# Fitting a minibinder to a response regulator

How can a small protein cover exposed hydrocarbon while accommodating the negative charges beside it? This site on a response regulator from Cytophagales poses that problem, with leucines and a phenylalanine lying among acidic side chains that are costly to bury without polar partners. All structures and outcomes here come from computed models of the complex, not from measurement.

Target sequence: MSVEKTSTRCVWLVDDDDEDLLLMRAAFNSVDPGIEIRTMADGDELLPQLQRTQPFPDLILIDLNMIYVDGFEALRQVRALSQFSHLPVVVLTTSSNVADRQKSTALGADDFHTKPDSFTDLAQLARDLTRQWLPEPLA

Starting binder: DDDDEDVSEEDFEKYDKIVNAELDEILKQLNGDDNLYEVLLEIDRLLEIVKKNLGKRYARRFRRRFIRRFFRYYRRTFGYFYRRRYRRRRR

In silico complex, binder last:
């Protein structure tokens, strides 16, 4: 059954680095300015926001290296509740280390990407993530 | 595979001056968020030129410096809506 009438596609970005948030917002805006971007600088905000927000985001991007609640803990908290088990959660982080990828997968991440070094590549990643996880926009 | 060039200290300083002057001209184009995407793409274009002329090791070195200069310029220009943070090194 298709979900019709959802006109706004939404991505939540959980990352405490305001420079990375600015670059990611610019990247998704380059794909489609109509994509709603919500940002959270603290992993502690993710679960409470999910519990009071409808409709759910189409995609959650989580950074691993955050000062207060790291991305592993944020991921664990969301995946501990079965009502959120179907939400796409993708790790996007500076880490390229195999152990971080393996831990993310074990905790229930749907995918893992190392943050690209260039904005051109970040914009391409945003296009790929939009194609993969977000519904087609309504006419 | 990119080949890194052997570049003398004198030649590097000459390239460094030219590249930084070009970055200054790109940054002057910034108009808030209205052309942020275009400015970021022009910075990437400049870094590709460095990569072609000096190799990818130098391009990575310049990229780090360009990112710092871009955000320093962005924060100065639009600082009323930008909260500065003390940052820890990420791993």
């Amino acid at each position: 059954m298709s979900v019709e009438k959802t006109s706004t596609r939404c991505v939540w970005l959980v990352d405490d680095d305001d420079e990375d948030l600015l670059l990611m917002r610019a990247a998704f805006n380059s794909v489609d300015p109509g994509i709603e971007i919500r940002t959270m600088a603290d992993g502690d905000e993710l679960l409470p926001q999910l519990q009071r927000t409808q409709p759910f985001p189409d995609l959650i991007l989580i950074d691993l290296n955050m000062i207060y609640v790291d991305g592993f803990e944020a991921l664990r908290q969301v995946r501990a509740l079965s009502q959120f088990s179907h939400l796409p959660v993708v790790v996007l982080t500076t880490s390229s280390n195999v152990a971080d990828r393996q831990k993310s997968t074990a905790l229930g991440a749907d995918d893992f990407h190392t943050k690209p070094d260039s904005f051109t590549d970040l914009a391409q990643l945003a296009r790929d993530l939009t194609r993969q996880w977000l519904p087609e926009p309504l006419a | 595979d990119d080949d890194d060039e052997d570049v003398s200290e004198e030649d590097f300083e000459k390239y460094d001056k030219i590249v930084n002057a070009e970055l200054d001209e790109i940054l002057k184009q910034l108009n808030g968020d209205d052309n942020l995407y275009e400015v970021l793409l022009e910075i990437d274009r400049l870094l590709e030129i460095v990569k072609k002329n000096l190799g990818k090791r130098y391009a990575r070195r310049f990229r780090r410096r360009f990112i710092r200069r871009f955000f320093r310029y962005y924060r100065r220009t639009f600082g009323y809506f930008y909260r500065r943070r003390y940052r820890r090194r990420r791993r």

The 91-residue binder faces the target with helices 2 and 3. Each mutant is made from the running best, initially this starting design, and compared with it.

## 1. R91N

What does R91N do at the binder's C-terminus? Predicted binding is unchanged. Neither arginine nor asparagine keeps a steady contact with the target, so this charge seems dispensable, although the pose shifts.

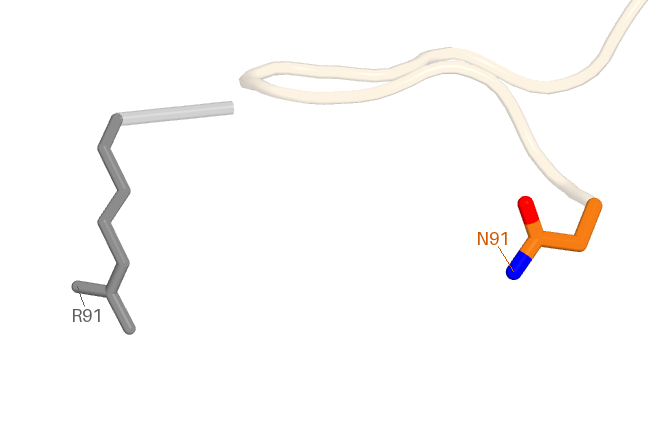
R91N, with the old binder laid onto the new pose: old side chains are gray, new ones orange and target residues blue, though none is near enough here. Throughout, dashed lines are the polar contacts of just the one model drawn; the discussion ignores those that don't recur across predictions.

## 2. F70I and R90K

What follows from F70I in helix 3 with R90K in the tail? The pair is predicted to be neutral. Either residue at 70 only grazes target L22, and position 90 stays unengaged. In a shifted pose, binder I67 and R68 gain contacts while L41 leaves target F119.

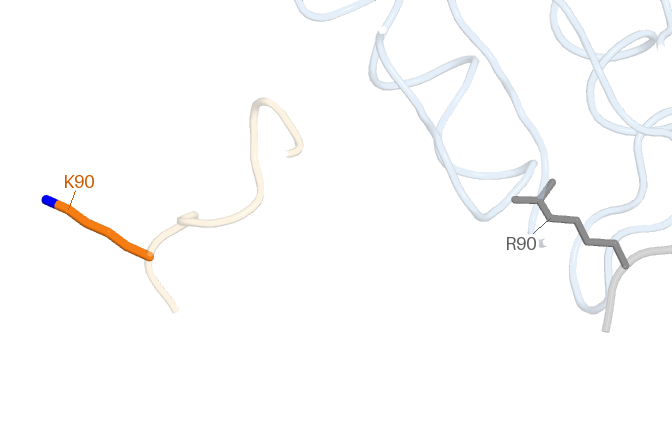
R90K, with the old binder laid onto the new pose and no target residue nearby.

## 3. F71M and R90D

How does F71M in helix 3 fare alongside R90D? No real difference is expected. Methionine, flexible and nonpolar, keeps the ring's contacts with target E19 and L22 and trades L23 for D18. The reversed charge at 90 finds no partner.

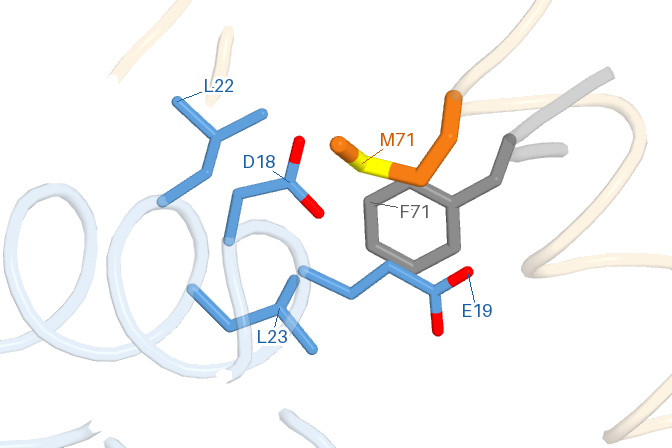
F71M beside target D18, E19, L22 and L23.

## 4. Y37F and F70Y

What if Y37F removes a hydroxyl from helix 2 while F70Y adds one to helix 3? The result is a large predicted loss. Y37 lay against target S30 and F119, and F70 brushed target L22, but the mutant cannot be placed reliably. Neither change can be blamed alone, and the contacts offer no explanation.

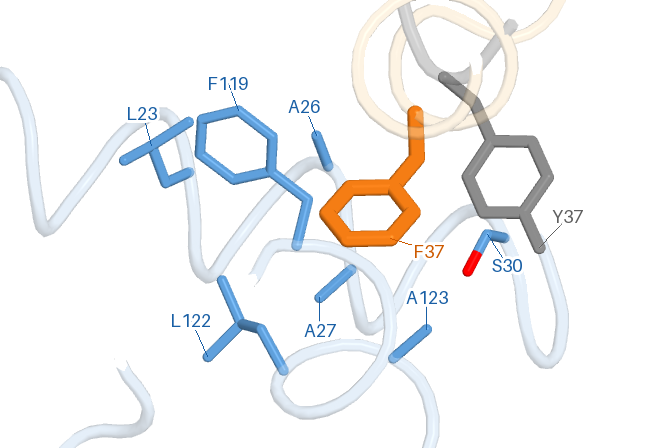
Y37F among target residues including A26, S30 and F119.

## 5. Y37N and R90N

What do two asparagines, Y37N and R90N, do? Predicted binding stays about level. N37 still meets target S30 and F119 in a shifted pose, suggesting that this spot does not require a ring. Position 90 again has no lasting contact.

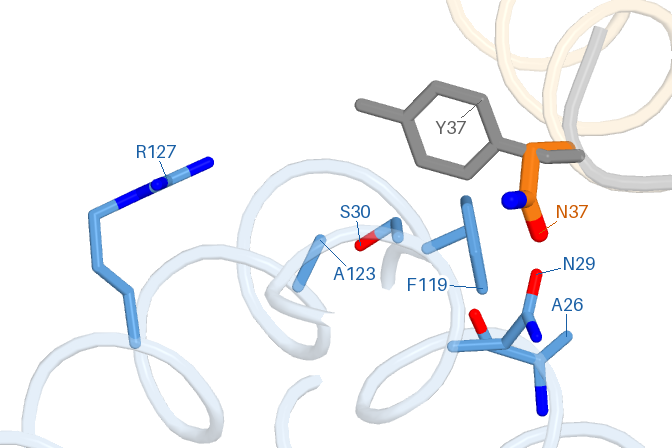
Y37N near target A26, N29, S30 and F119.

## 6. R63L

How does R63L in helix 3 affect the interface? It is expected to hurt. Arginine rests against target D117 and hydrogen-bonds to its backbone, whereas leucine holds no contact. Leucine cannot donate that bond and probably lacks the reach to compensate. The starting design remains the running best.

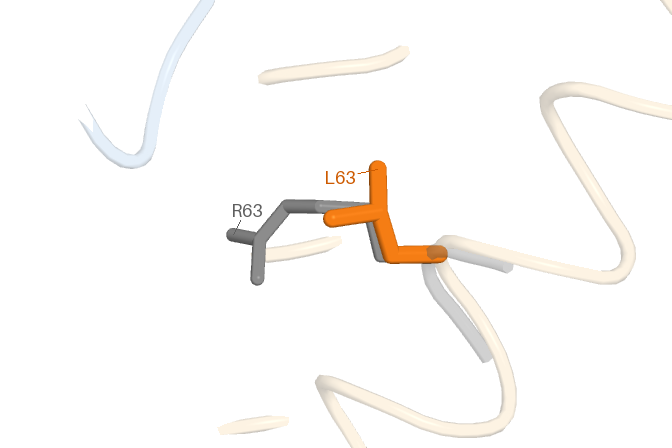
R63L, with the old binder laid onto the new pose and no target residue in range.

## 7. R60K and R63F

What comes of pairing R60K with R63F in helix 3? Predicted binding is improved, and this mutant becomes the running best. Where R60 had no steady partner, K60 forms a salt bridge with target D117. F63 gives up arginine's backbone hydrogen bond but lies against both D117 and S118, as a broad ring can along a loop. The pose shifts too, bringing binder I67 onto target L23. Either change, or both, could be responsible.

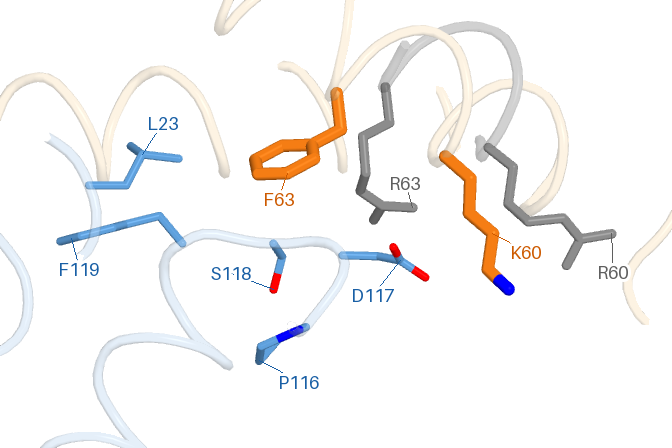
R60K and R63F with target L23 and P116 through F119.

## 8. F71M and Y74I

What happens when F71M and Y74I replace two rings in helix 3? The predicted effect is neutral. M71 covers target D18, E19 and L22 as F71 did, while I74 loses most of tyrosine's contact with L22. New contacts, including a salt bridge from binder R75 to target D18, may compensate.

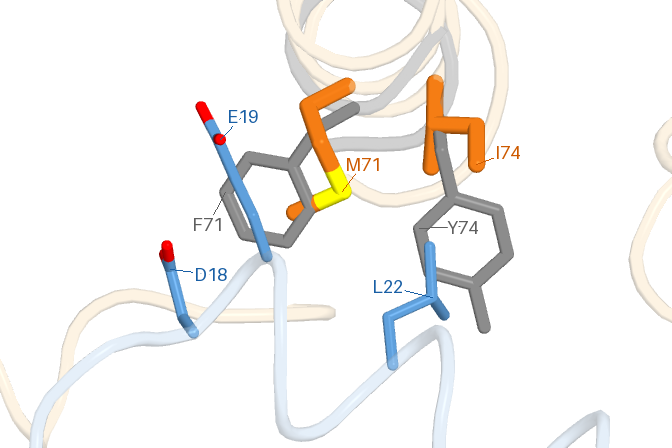
F71M and Y74I beside target D18, E19 and L22.

## 9. D44R

What does reversing a helix 2 charge with D44R do? It is predicted to be strongly deleterious. D44 sits against target S118 and F119, hydrogen-bonding to the backbone of F119 and T120 and to the T120 side chain. With arginine, no dependable pose emerges. A small carboxylate suits the exposed backbone NH groups at the start of a helix, and a long, positive hydrogen-bond donor probably cannot take its place.

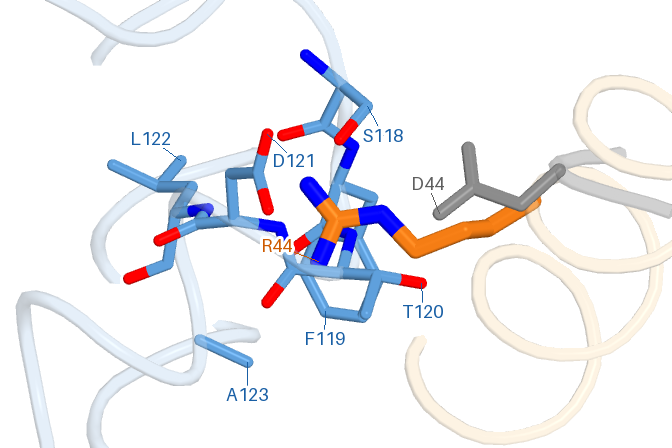
D44R laid onto the earlier design's pose, beside target S118 through A123.

## 10. F63Y and R88K

How do F63Y in helix 3 and R88K in the tail fare together? Predicted binding is reduced. Y63 still meets target D117 and S118, while K88 loses arginine's faint touch on target I67 and Y68. Contacts also rearrange along helix 3. The added hydroxyl may be awkward to bury, but this pair does not isolate it.

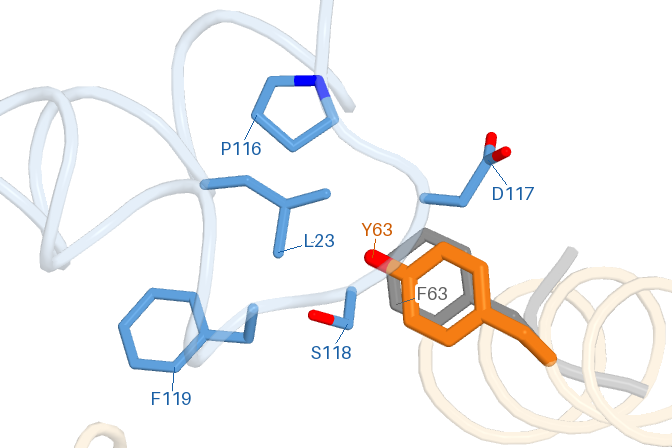
F63Y with target L23 and P116 through F119.

## 11. Y37I and Y74R

What about Y37I in helix 2 with Y74R in helix 3? This is a predicted gain, and both changes enter the running best. I37 keeps tyrosine's contacts with target S30 and F119 and adds A26 and N29. R74 only skims target L22, which Y74 pressed against. A closer fit of isoleucine along the target helix is plausible, though the credit cannot be divided.

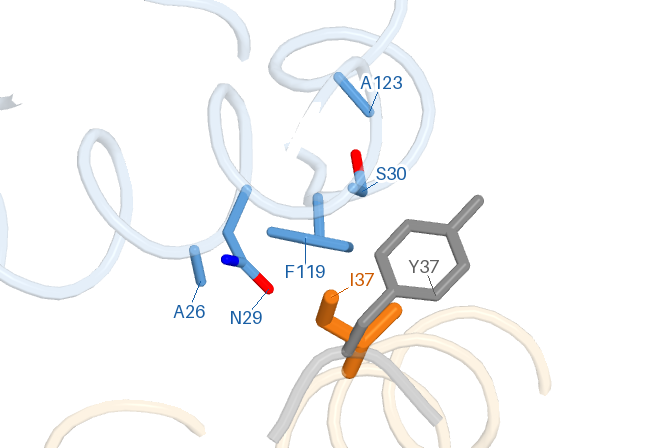
Y37I among target A26, N29, S30, F119 and A123.

## 12. L23F

What does L23F do in the binder's helix 1? It is expected to help, and the mutant becomes the running best. Neither side chain has a steady contact with the target, so the effect appears indirect. The pose shifts, with binder F63 reaching the target's own L23 and binder L36 leaving target L22. The larger ring may alter how the binder's helices sit together.

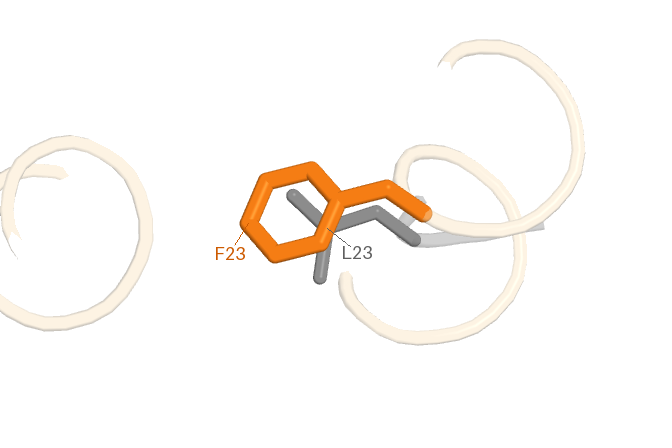
Binder change L23F, with no target residue close enough to draw.

## 13. I67V and R83Q

What results from I67V in helix 3 with R83Q in the tail? Neither gain nor loss is predicted. The shorter valine keeps target L23 but lets go of E19, while binder F63 picks up target F119. Position 83 is unengaged before and after.

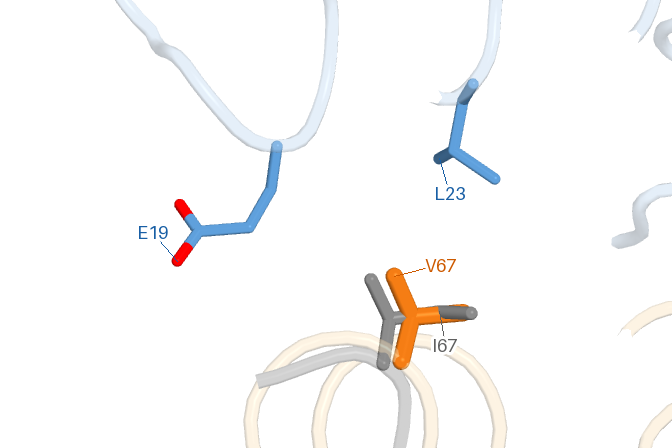
I67V beside target E19 and L23.

## 14. F63V

How does the design respond to F63V in helix 3? Predicted binding is sharply reduced. The ring spanned target L23, D117 and S118, whereas valine scarcely reaches D117. As the pose shifts, binder K60 loses its packing against target D117, R64 its salt bridge to target D20, and I67 its contact with target L23. This single change suggests that the ring also supports its neighbors' contacts.

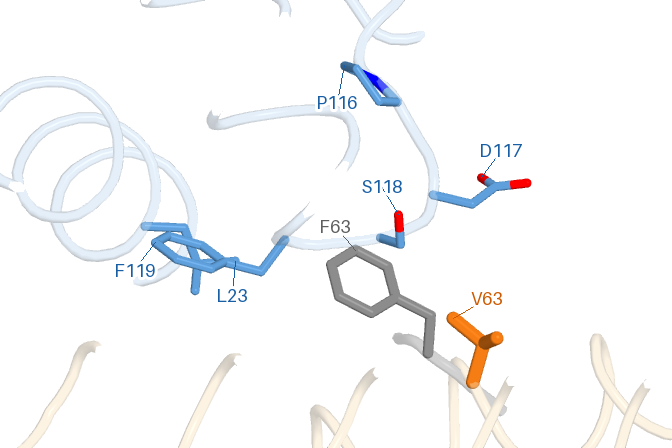
F63V with target L23 and P116 through F119.

## 15. I67V

What does I67V do by itself? It is predicted to be neutral. Valine again retains target L23 and loses E19, so the contact made by isoleucine's extra carbon appears to add little.

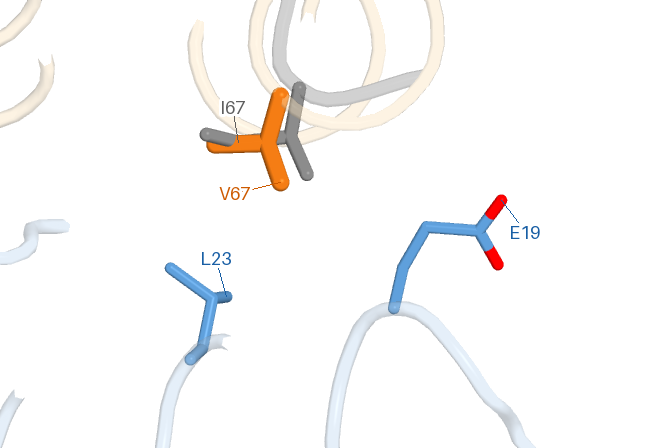
The lone change I67V, near target E19 and L23.

## 16. Y86N

What is the effect of Y86N in the tail? Predicted binding is essentially unchanged, and the running best stands. Tyrosine had no steady partner, and asparagine only brushes target Y68, probably too lightly to matter.

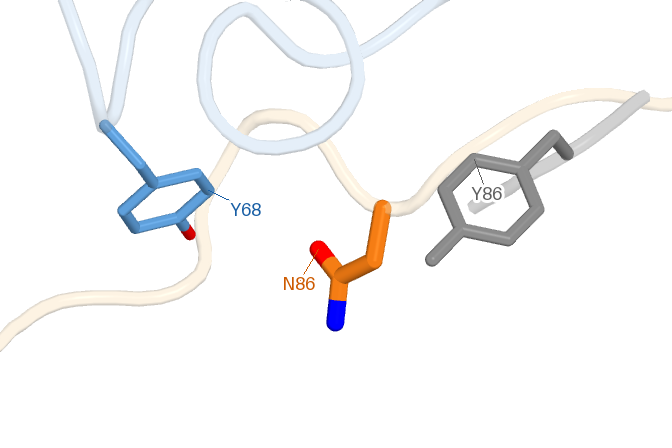
Y86N near target Y68, with the old binder laid onto the new pose.

## The resulting design

The overall best is mutant 12, which carries L23F, Y37I, R60K, R63F and Y74R. Its predicted binding is greatly improved over the start, and its interface is modelled with confidence.

Final binder: DDDDEDVSEEDFEKYDKIVNAEFDEILKQLNGDDNLIEVLLEIDRLLEIVKKNLGKRYAKRFFRRFIRRFFRYRRRTFGYFYRRRYRRRRR

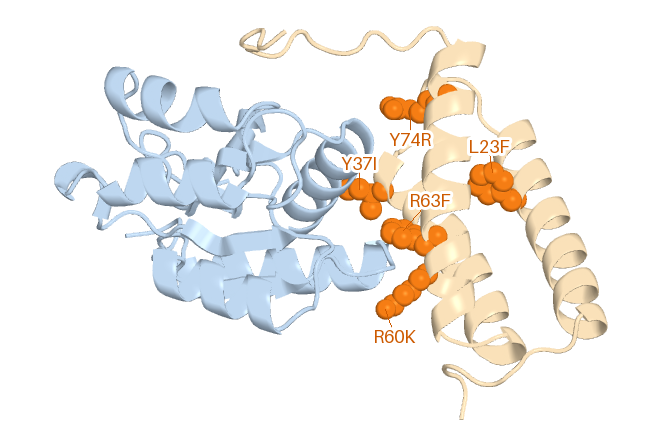
The final complex, with the target pale blue, the binder pale orange and side chains that differ from the start as orange spheres.

## What this target wants

The predictions favor a nonpolar face, with binder L36, I37, L40, L41, I67 and F71 covering target L22, L23, A26 and F119. Some of these positions are tolerant: valine serves at 67, and methionine at 71 appeared in neutral pairs. Isoleucine at 37 is favored together with R74. Away from the interface, the models prefer phenylalanine to leucine at binder position 23.

Two positions look more demanding. At 44, the predictions favor a short hydrogen-bond acceptor, aspartate, facing the backbone of target F119 and T120. At 63, they favor a phenylalanine ring reaching from target L23 to D117 and S118. In the best design, positive side chains flank that ring, with K60 beside target D117 and R64 paired with target D20.

The models argue against arginine at 44, however acidic the wider site, and against leucine or valine at 63. They also disfavor Y37F with F70Y, and F63Y with R88K, though only as pairs. Changes to the tail show no predicted benefit.